Editing an antibody Fv against 5-hydroxyisourate hydrolase

The target was bacterial 5-hydroxyisourate hydrolase: MSAITTHVLDTSRGCPASGVLVVLEVGDDGGYREVGRGTTDGDGRQKGLLPPGERPLQGRYRLTFHTGAYYAALGCESFYPTVSILFEIRDPAQHHHVPLLLSPHGYTTYRGS

The starting Fv, numbered sequentially along its heavy (H:) and light (L:) chains: VH: QVQLQQSGPELVRPGVSVKISCKGSGYTFTNDALHWVKQSHAESLEWIGVILLGDGRANYNQKFKDKATMTVDISSSTAYLELARLTSEDSAIYYCARLVLGENPQDYWGQGTLVTVSS VL: DIVMTQTPKFLLVSAGDKVTITCKASQSIYYALTWYQQKPGQSPKLLIYYASDRAAGVPDRFTGSGYGTDFTFTISTVQAEDLAVYFCQQLYSPQFTFGGGTKVEIK

A model of the two together, with the target as the first chain:
């Protein structure tokens, strides 16, 4: 299991959001650098943003969800071209779950387990 | 195994309508989105629209909004494309297509339906 | 509409050559670009989605890259079976416009 995982639920359709591109970046002196990416599976999950067993460094991370393209492929208008969530890893030994509850004109995120 | 089977070729006169079918098998039809694509010649593909197979909600390319009507019959797992008031510019091959995105992205296309509009 | 400008229109190559095709979007489409292959007499087939992710069963010689407006598709060592028309398509915003296609022929 990757140290950083996510789960995307499409609350407007009452189902997992499959096929959402998720890009993980780490913060450095010049901004953010990509360290992983993946597309959500049939259950709306992305489990391989980092190699298995790889422990992230302490720091600031950004997850970007390509939700606009997801809704566009369903023929649904939506407000956000992408959704980006900034979070901090203070204890690299912990798993970090950053789920997204998604609708065309709103979203919610939280730290899951 | 996923298949999309389209209805056969149509030879029609200008001014009439035609209705093309696309029958799906081998997957859960109602959880999917189906696209329609027009190919006028080898280097010309145009997206017509997408229909959500579970509720029939559709989104159309503005160019085709007054030309095309997409519908679905869930009980027969069949989607339809109706083209109205045909002209010679509507002569083309029409495809239905399903794009499954995820960890193992795949696409599924019908074999195409040739529509020929002749005077 | 987002205009997809695909170049070149035509390539005549030998087996083993590297093929490079580009698509330029008139505005940012982020990663939402697909590449299709259409062999003579066949329906289109997805090769690459989200700019760089290969579809199931697509050989490693097919690669894609890009973000925003500039996208590249490459066949590293073209084979006789790769004779086809190749299309890009943006899947960011309806109208989901296609590029004008690139015909690849093997001499």
């Amino acid at each position: 299991m990757s140290a950083i995982t996510t789960h995307v639920l499409d609350t407007s359709r009452g189902c997992p959001a499959s096929g959402v591109l998720v890009v993980l970046e780490v913060g450095d002196d010049g901004g953010y650098r990509e360290v992983g990416r993946g597309t959500t599976d049939g259950d709306g999950r992305q489990k391989g943003l980092l190699p298995p067993g790889e422990r992230p460094l302490q720091g600031r991370y950004r997850l970007t969800f390509h939700t606009g393209a997801y809704y566009a492929a369903l023929g649904c208008e939506s407000f956000y071209p992408t959704v980006s969530i900034l979070f901090e890893i203070r204890d690299p030994a912990q798993h970090h779950h950053v789920p997204l509850l998604l609708s065309p004109h709103g979203y919610t995120t939280y730290r899951g387990s | 195994q996923v298949q999309l089977q389209q209805s056969g070729p149509e030879l029609v006169r200008p001014g009439v309508s035609v209705k093309i079918s696309c029958k799906g098998s081998g997957y859960t039809f109602t959880n999917d989105a189906l696209h329609w694509v027009k190919q006028s010649h080898a280097e010309s593909l145009e997206w017509i629209g997408v229909i959500l197979l579970g509720d029939g909600r559709a989104n159309y390319n503005q160019k085709f909004k007054d030309k095309a009507t997409m519908t679905v019959d869930i009980s027969s797992s069949t989607a339809y494309l109706e083209l109205a008031r045909l002209t010679s510019e509507d002569s083309a091959i029409y495809y239905c297509a399903r794009l499954v995105l995820g960890e193992n992205p795949q696409d599924y296309w019908g074999q195409g339906t040739l529509v020929t509009v002749s005077s | 509409d987002i205009v997809m400008t695909q170049t070149p229109k035509f390539l005549l190559v030998s087996a083993g050559d590297k093929v490079t095709i580009t698509c330029k979007a008139s505005q940012s489409i982020y990663y939402a670009l697909t590449w299709y292959q259409q062999k003579p007499g066949q329906s289109p087939k997805l090769l690459i989605y989200y700019a760089s992710d290969r579809a199931a069963g697509v050989p490693d010689r097919f690669t894609g890259s890009g973000y925003g407006t500039d996208f590249t598709f490459t066949i590293s060592t073209v084979q006789a079976e790769d004779l086809a028309v190749y299309f890009c398509q943006q899947l960011y915003s309806p109208q989901f416009t296609f590029g004008g296609g690139t015909k690849v022929e093997i001499k």

All structures and binding outcomes here came from computational prediction, not from measurement.

The first design, L:L91F in CDR-L3, was predicted to improve binding and became the parent sequence. L:Leu91 had only grazed Ala69 and Ala72 on a target helix, whereas phenylalanine packed against Ala69. L:Tyr50 also reached Ala69, and L:Pro94 settled against the target's Gly75 and Glu77. The larger ring probably filled space that alanine's small side chain left open.

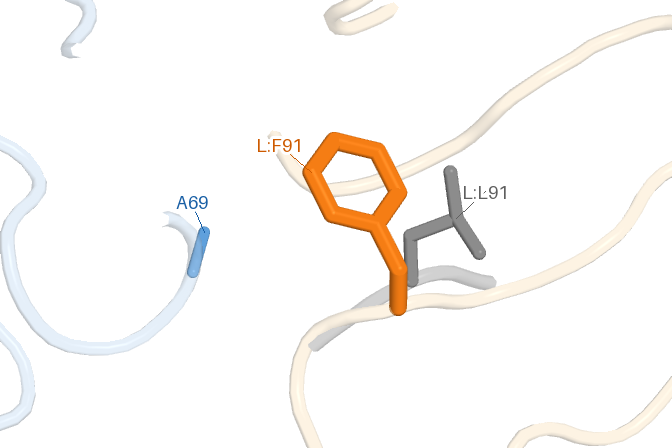
L:L91F beside target Ala69, with the old side chain gray, the new one orange and target residues blue. Dashes in these pictures mark polar contacts in a single prediction; the text goes by what most predictions agree on, which may be fewer bonds.

L:Y50I, in CDR-L2, sharply reduced predicted binding and was discarded. L:Tyr50 had hydrogen-bonded to the backbone of target Gly19 while resting on Leu21 and Ala69. The isoleucine design could not be placed reliably on the target, perhaps because a short, branched side chain offered neither the flat ring nor the hydroxyl.

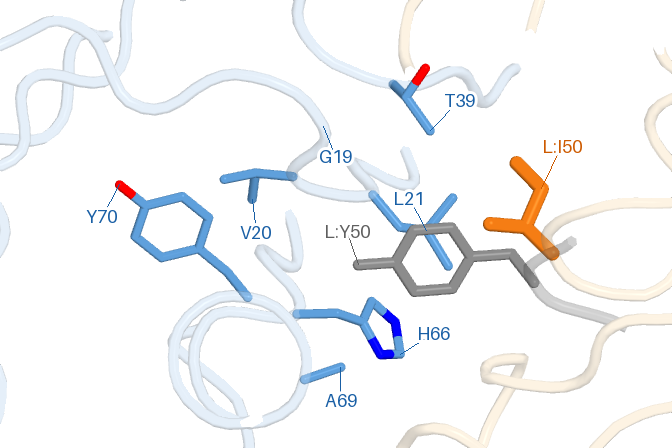
L:Y50I with target residues including Gly19, Leu21 and Ala69.

L:F96Y, in CDR-L3, underperformed in silico and was dropped. L:Phe96 had packed on the target's helical Ala72 and Ala73. Tyrosine stayed on Ala72 but traded packing on Ala73 for a hydrogen bond to its backbone, while H:Gly102 and L:Tyr50 picked up target Thr39. The new bond may not have repaid the cost of bringing a hydroxyl onto a nonpolar patch.

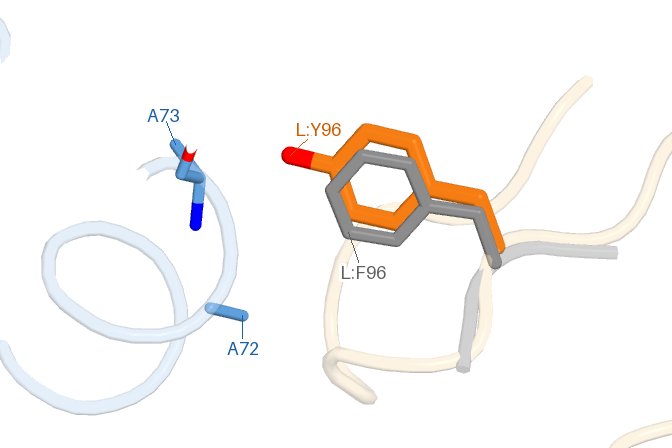
L:F96Y with target Ala72 and Ala73.

With H:G102A, in CDR-H3, predicted binding was essentially unchanged, and the parent sequence stayed. Glycine had lain loosely near target Ser18, Gly19, Thr39 and Thr40. Alanine made a backbone hydrogen bond to Thr39, H:Leu101 made one to Gly19, and L:Tyr50 packed on Thr39. These added contacts brought no clear benefit.

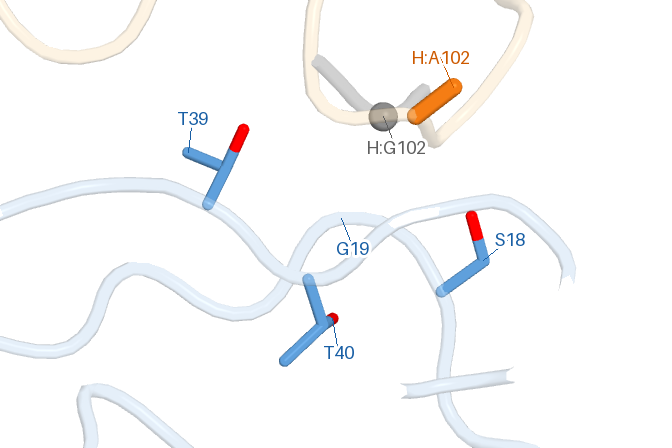
H:G102A with target Ser18, Gly19, Thr39 and Thr40.

Next door, H:L101F was predicted to be harmless, without a gain that would carry it forward. The backbone of H:Leu101 had hydrogen-bonded to target Ser18, whereas phenylalanine merely brushed Ser18, Gly19 and Ala73. Contacts from H:Gly102 and L:Tyr50 to Thr39 appeared again and may have offset the loss.

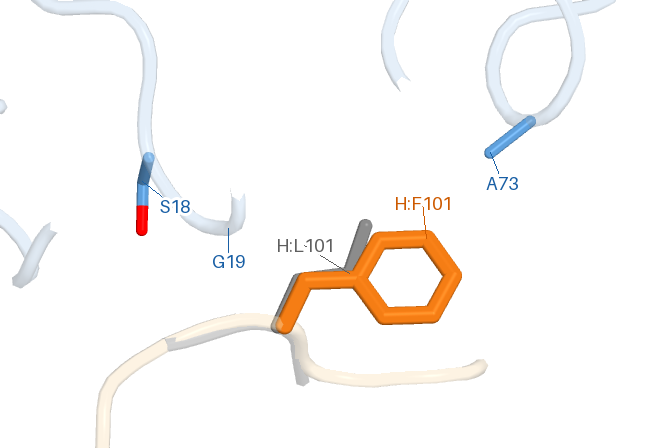
H:L101F with target Ser18, Gly19 and Ala73.

L:Y30N/L:F91L was predicted to be very harmful and was rejected. In CDR-L1, L:Tyr30 had covered the target's loop residues His66, Pro81 and Thr82, but asparagine only skimmed His66 and Thr82. Restoring L:Leu91 undid the packing gained in the first design, including that of L:Tyr50 and L:Pro94, although H:His35 gained a hydrogen bond to the target's Ala73 backbone. Lost packing at both sites plausibly mattered, but the edits' shares could not be separated.

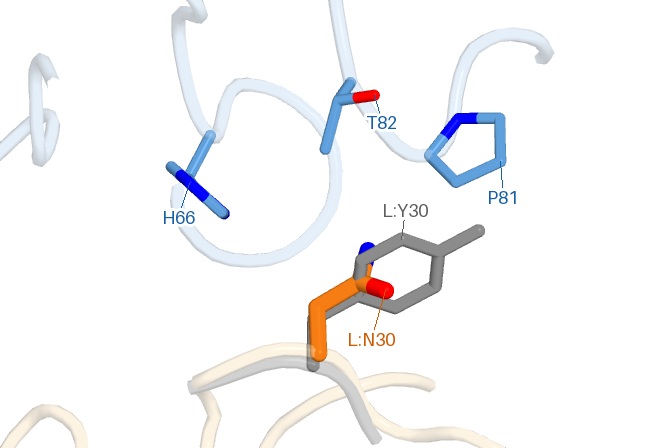
L:Y30N with target His66, Pro81 and Thr82.

H:D107G/L:S52L outperformed the parent sequence in silico and replaced it. Neither aspartate nor glycine at H:107, in CDR-H3, held a steady target contact, and both serine and leucine at L:52, in CDR-L2, only grazed target Arg37. The gains lay elsewhere: H:Ala33 packed on target Leu74, H:His35 hydrogen-bonded to the Ala73 backbone, and L:Tyr50 packed on Thr39. This suggested an indirect shift in how the Fv sat, attributable to neither edit alone.

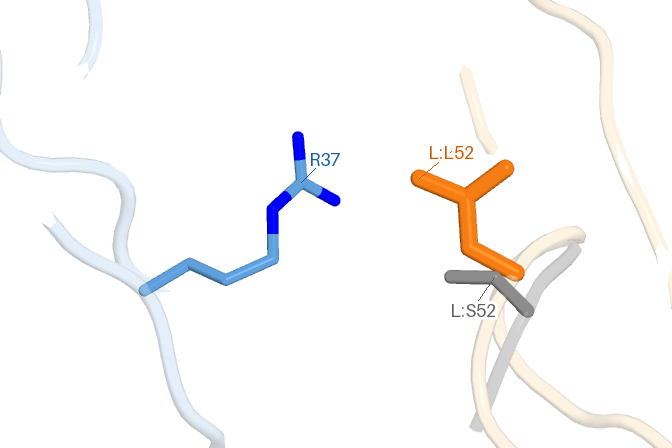
L:S52L with target Arg37.

The CDR-L3 pair L:Y92W/L:P94L was predicted to impair binding and was set aside. L:Tyr92 had lightly touched target Gly68, Ala72 and Pro81, and tryptophan packed on Gly68, Ala69 and Pro81. Leucine at L:94 kept proline's contacts with Ala72, Gly75 and Glu77. The contacts therefore did not explain the decline. Losing proline's backbone restraint was one possible cause, and tryptophan's bulk another.

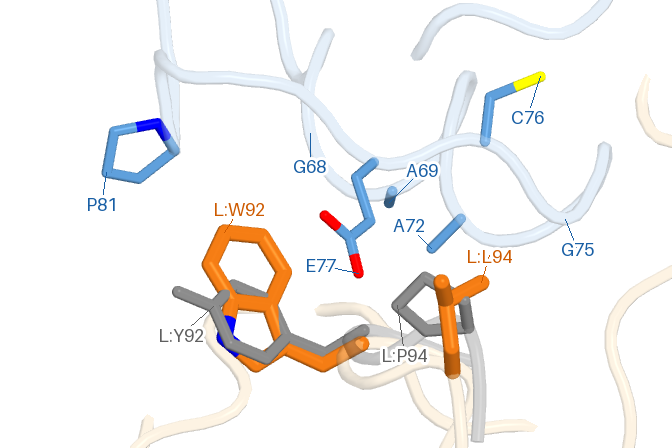
L:Y92W/L:P94L with target residues including Gly68, Ala69, Ala72, Gly75, Glu77 and Pro81.

Predicted binding fell steeply with L:Y50R, which was not kept. L:Tyr50 had been bonding to the target's Gly19 backbone and packing on Leu21, Thr39 and Ala69, while arginine gave no dependable binding geometry. Since both a hydrophobic residue and a flexible, charged hydrogen-bond donor had fared badly, this site probably needed tyrosine's combination of ring and hydroxyl.

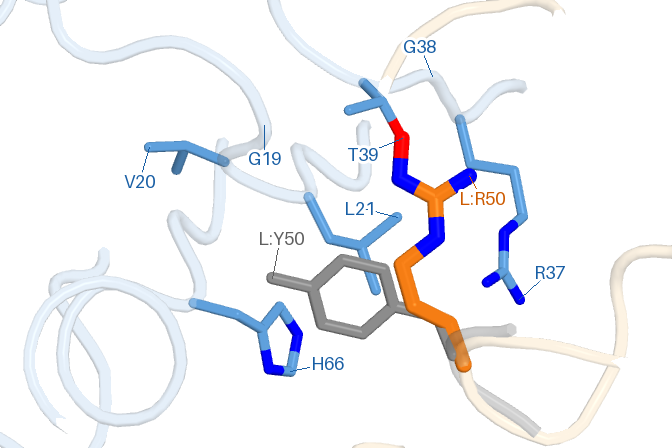
L:Y50R with target residues including Gly19, Leu21, Arg37 and Thr39.

L:Y31F, in CDR-L1, left predicted binding about the same, so the parent sequence kept its tyrosine. Both rings packed on target Leu21, Arg37 and His66, but phenylalanine lacked the hydrogen bond to Arg37. The ring apparently did most of the work, perhaps because water could satisfy the arginine about as well as the hydroxyl did.

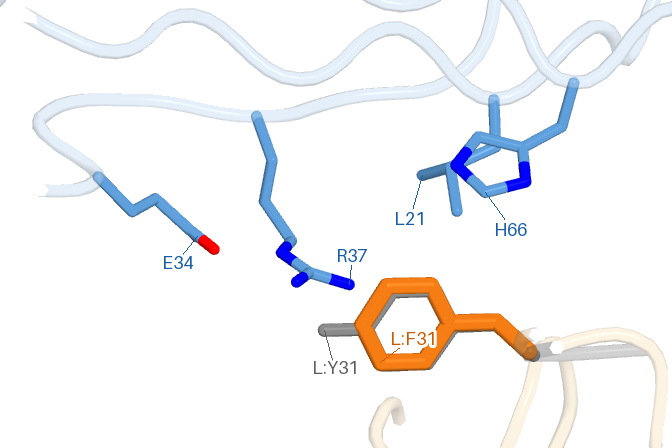
L:Y31F with target Leu21, Glu34, Arg37 and His66.

H:E103A/L:F91Y underperformed in silico and went no further. H:Glu103, in CDR-H3, had packed against target Asp41 despite their shared negative charge, and alanine removed that charge along with most of the contact. Tyrosine at L:91 still packed on Ala69. Either the lost packing or a hydroxyl near the nonpolar helix could have outweighed any relief from repulsion.

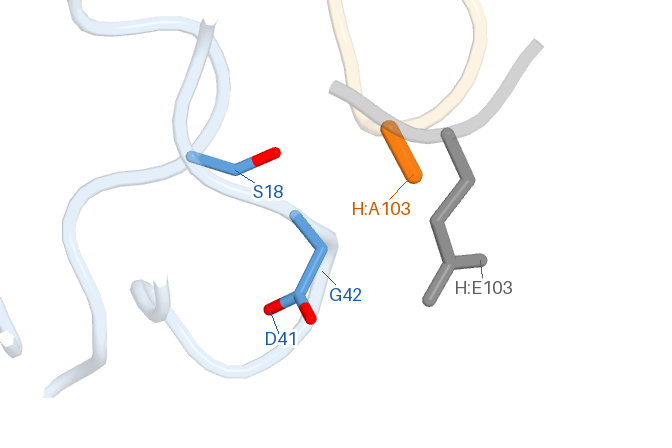
H:E103A with target Ser18, Asp41 and Gly42.

L:L52Y was predicted to be harmful, and leucine was retained. Tyrosine, like the leucine and serine before it, made only glancing contact with target Arg37. The bigger ring found no new packing, and the contacts offered no reason for the drop.

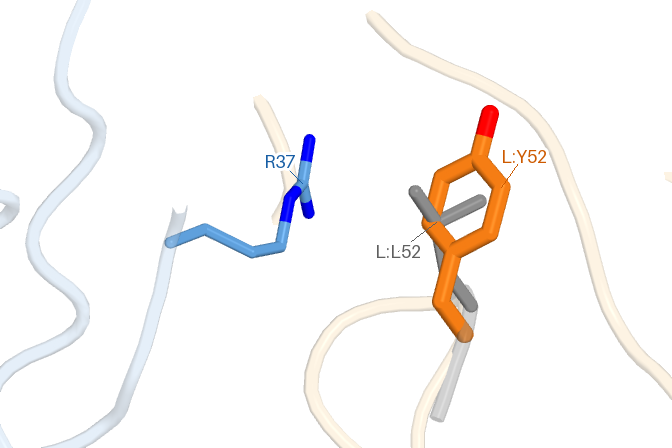
L:L52Y with target Arg37.

With L:Y30L, predicted binding was improved, and this design became the parent sequence. L:Tyr30 had by then been resting on target Pro81 and Thr82, whereas leucine packed on His66. A compact hydrophobic side chain may have fitted against the histidine more comfortably than tyrosine, while offering more nonpolar surface than the asparagine tried earlier.

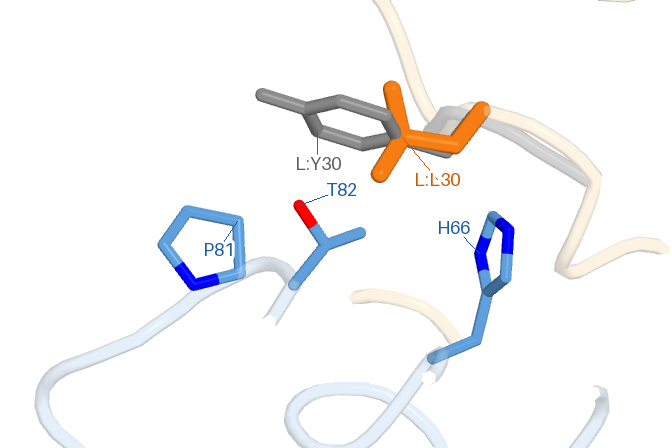
L:Y30L with target His66, Pro81 and Thr82.

L:Q95N, in CDR-L3, was predicted to impair binding and was abandoned. Neither amide contacted the target steadily, yet neighbouring L:Pro94 lost its packing on target Ala72 and Gly75, and H:Leu101 lost a backbone hydrogen bond to Thr39. Glutamine may have supported the loop's shape in a way that the shorter asparagine could not.

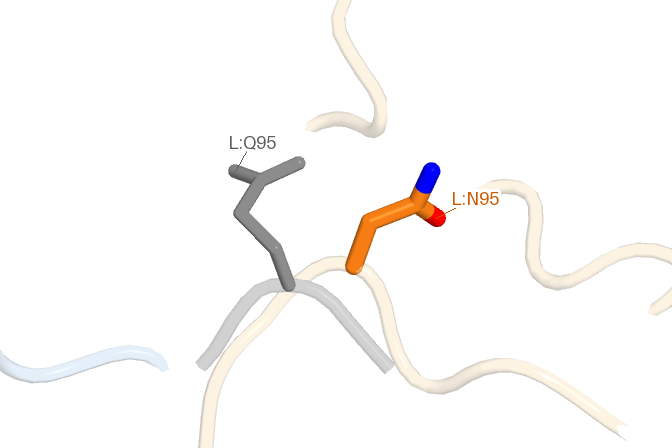
L:Q95N, with no target residue near enough to be drawn.

H:G102N made no clear difference to predicted binding and was not adopted. Asparagine kept glycine's backbone hydrogen bond to target Thr39 and added packing on Asp41, while H:Glu103 bonded to the Gly42 backbone. As with alanine, the side chain seemed to matter little at a position that engaged the target mainly through its backbone.

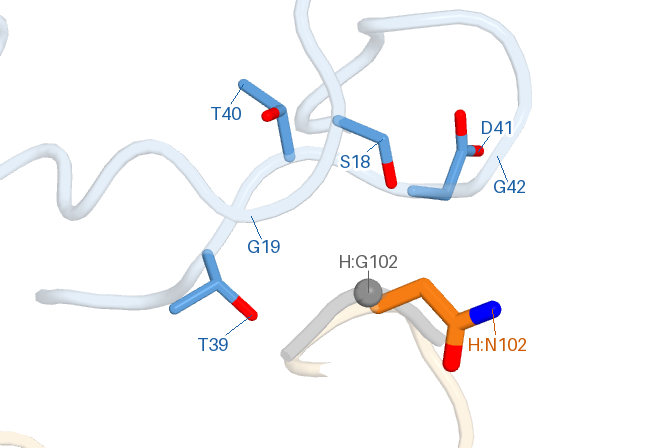
H:G102N with target residues including Thr39, Asp41 and Gly42.

The best design overall carried H:D107G/L:Y30L/L:S52L/L:L91F. It far outperformed the starting Fv in silico, and its interface was predicted with confidence.

Its sequence was: VH: QVQLQQSGPELVRPGVSVKISCKGSGYTFTNDALHWVKQSHAESLEWIGVILLGDGRANYNQKFKDKATMTVDISSSTAYLELARLTSEDSAIYYCARLVLGENPQGYWGQGTLVTVSS VL: DIVMTQTPKFLLVSAGDKVTITCKASQSILYALTWYQQKPGQSPKLLIYYALDRAAGVPDRFTGSGYGTDFTFTISTVQAEDLAVYFCQQFYSPQFTFGGGTKVEIK

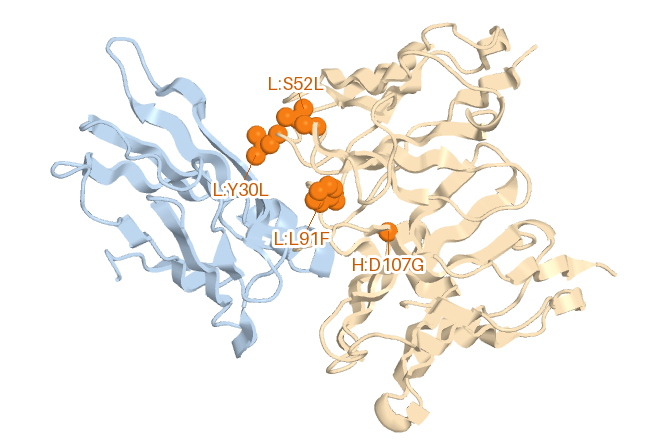
The final complex, with the target pale blue, the binder pale orange and side chains that differ from the start as orange spheres.

On the target's strands, the predictions favored tyrosine at L:50, packing on Leu21 and Thr39 and bonding to the Gly19 backbone, and an aromatic ring at L:31, with or without a hydroxyl. Nearby, they preferred leucine at L:30 against target His66. On the alanine-rich helix they favored nonpolar rings, L:Phe91 on Ala69 and L:Phe96 on Ala72 and Ala73, with L:Pro94 alongside. The heavy chain added H:Ala33 and H:Leu52 on target Leu74, and hydrogen bonds from H:His35 and H:Asn59 to the Ala73 and Gly75 backbone. H:101 and H:102 held Thr39 through their own backbones and tolerated the side chains tried.

The predictions argued most strongly against isoleucine or arginine at L:50 and the L:Y30N/L:F91L pair. They also disfavored tyrosine at L:96 or L:52, shortening L:Gln95, and the pairs L:Y92W/L:P94L and H:E103A/L:F91Y. Extra contacts alone did not ensure better predicted binding, and residues that made no steady contact with the target could still affect it.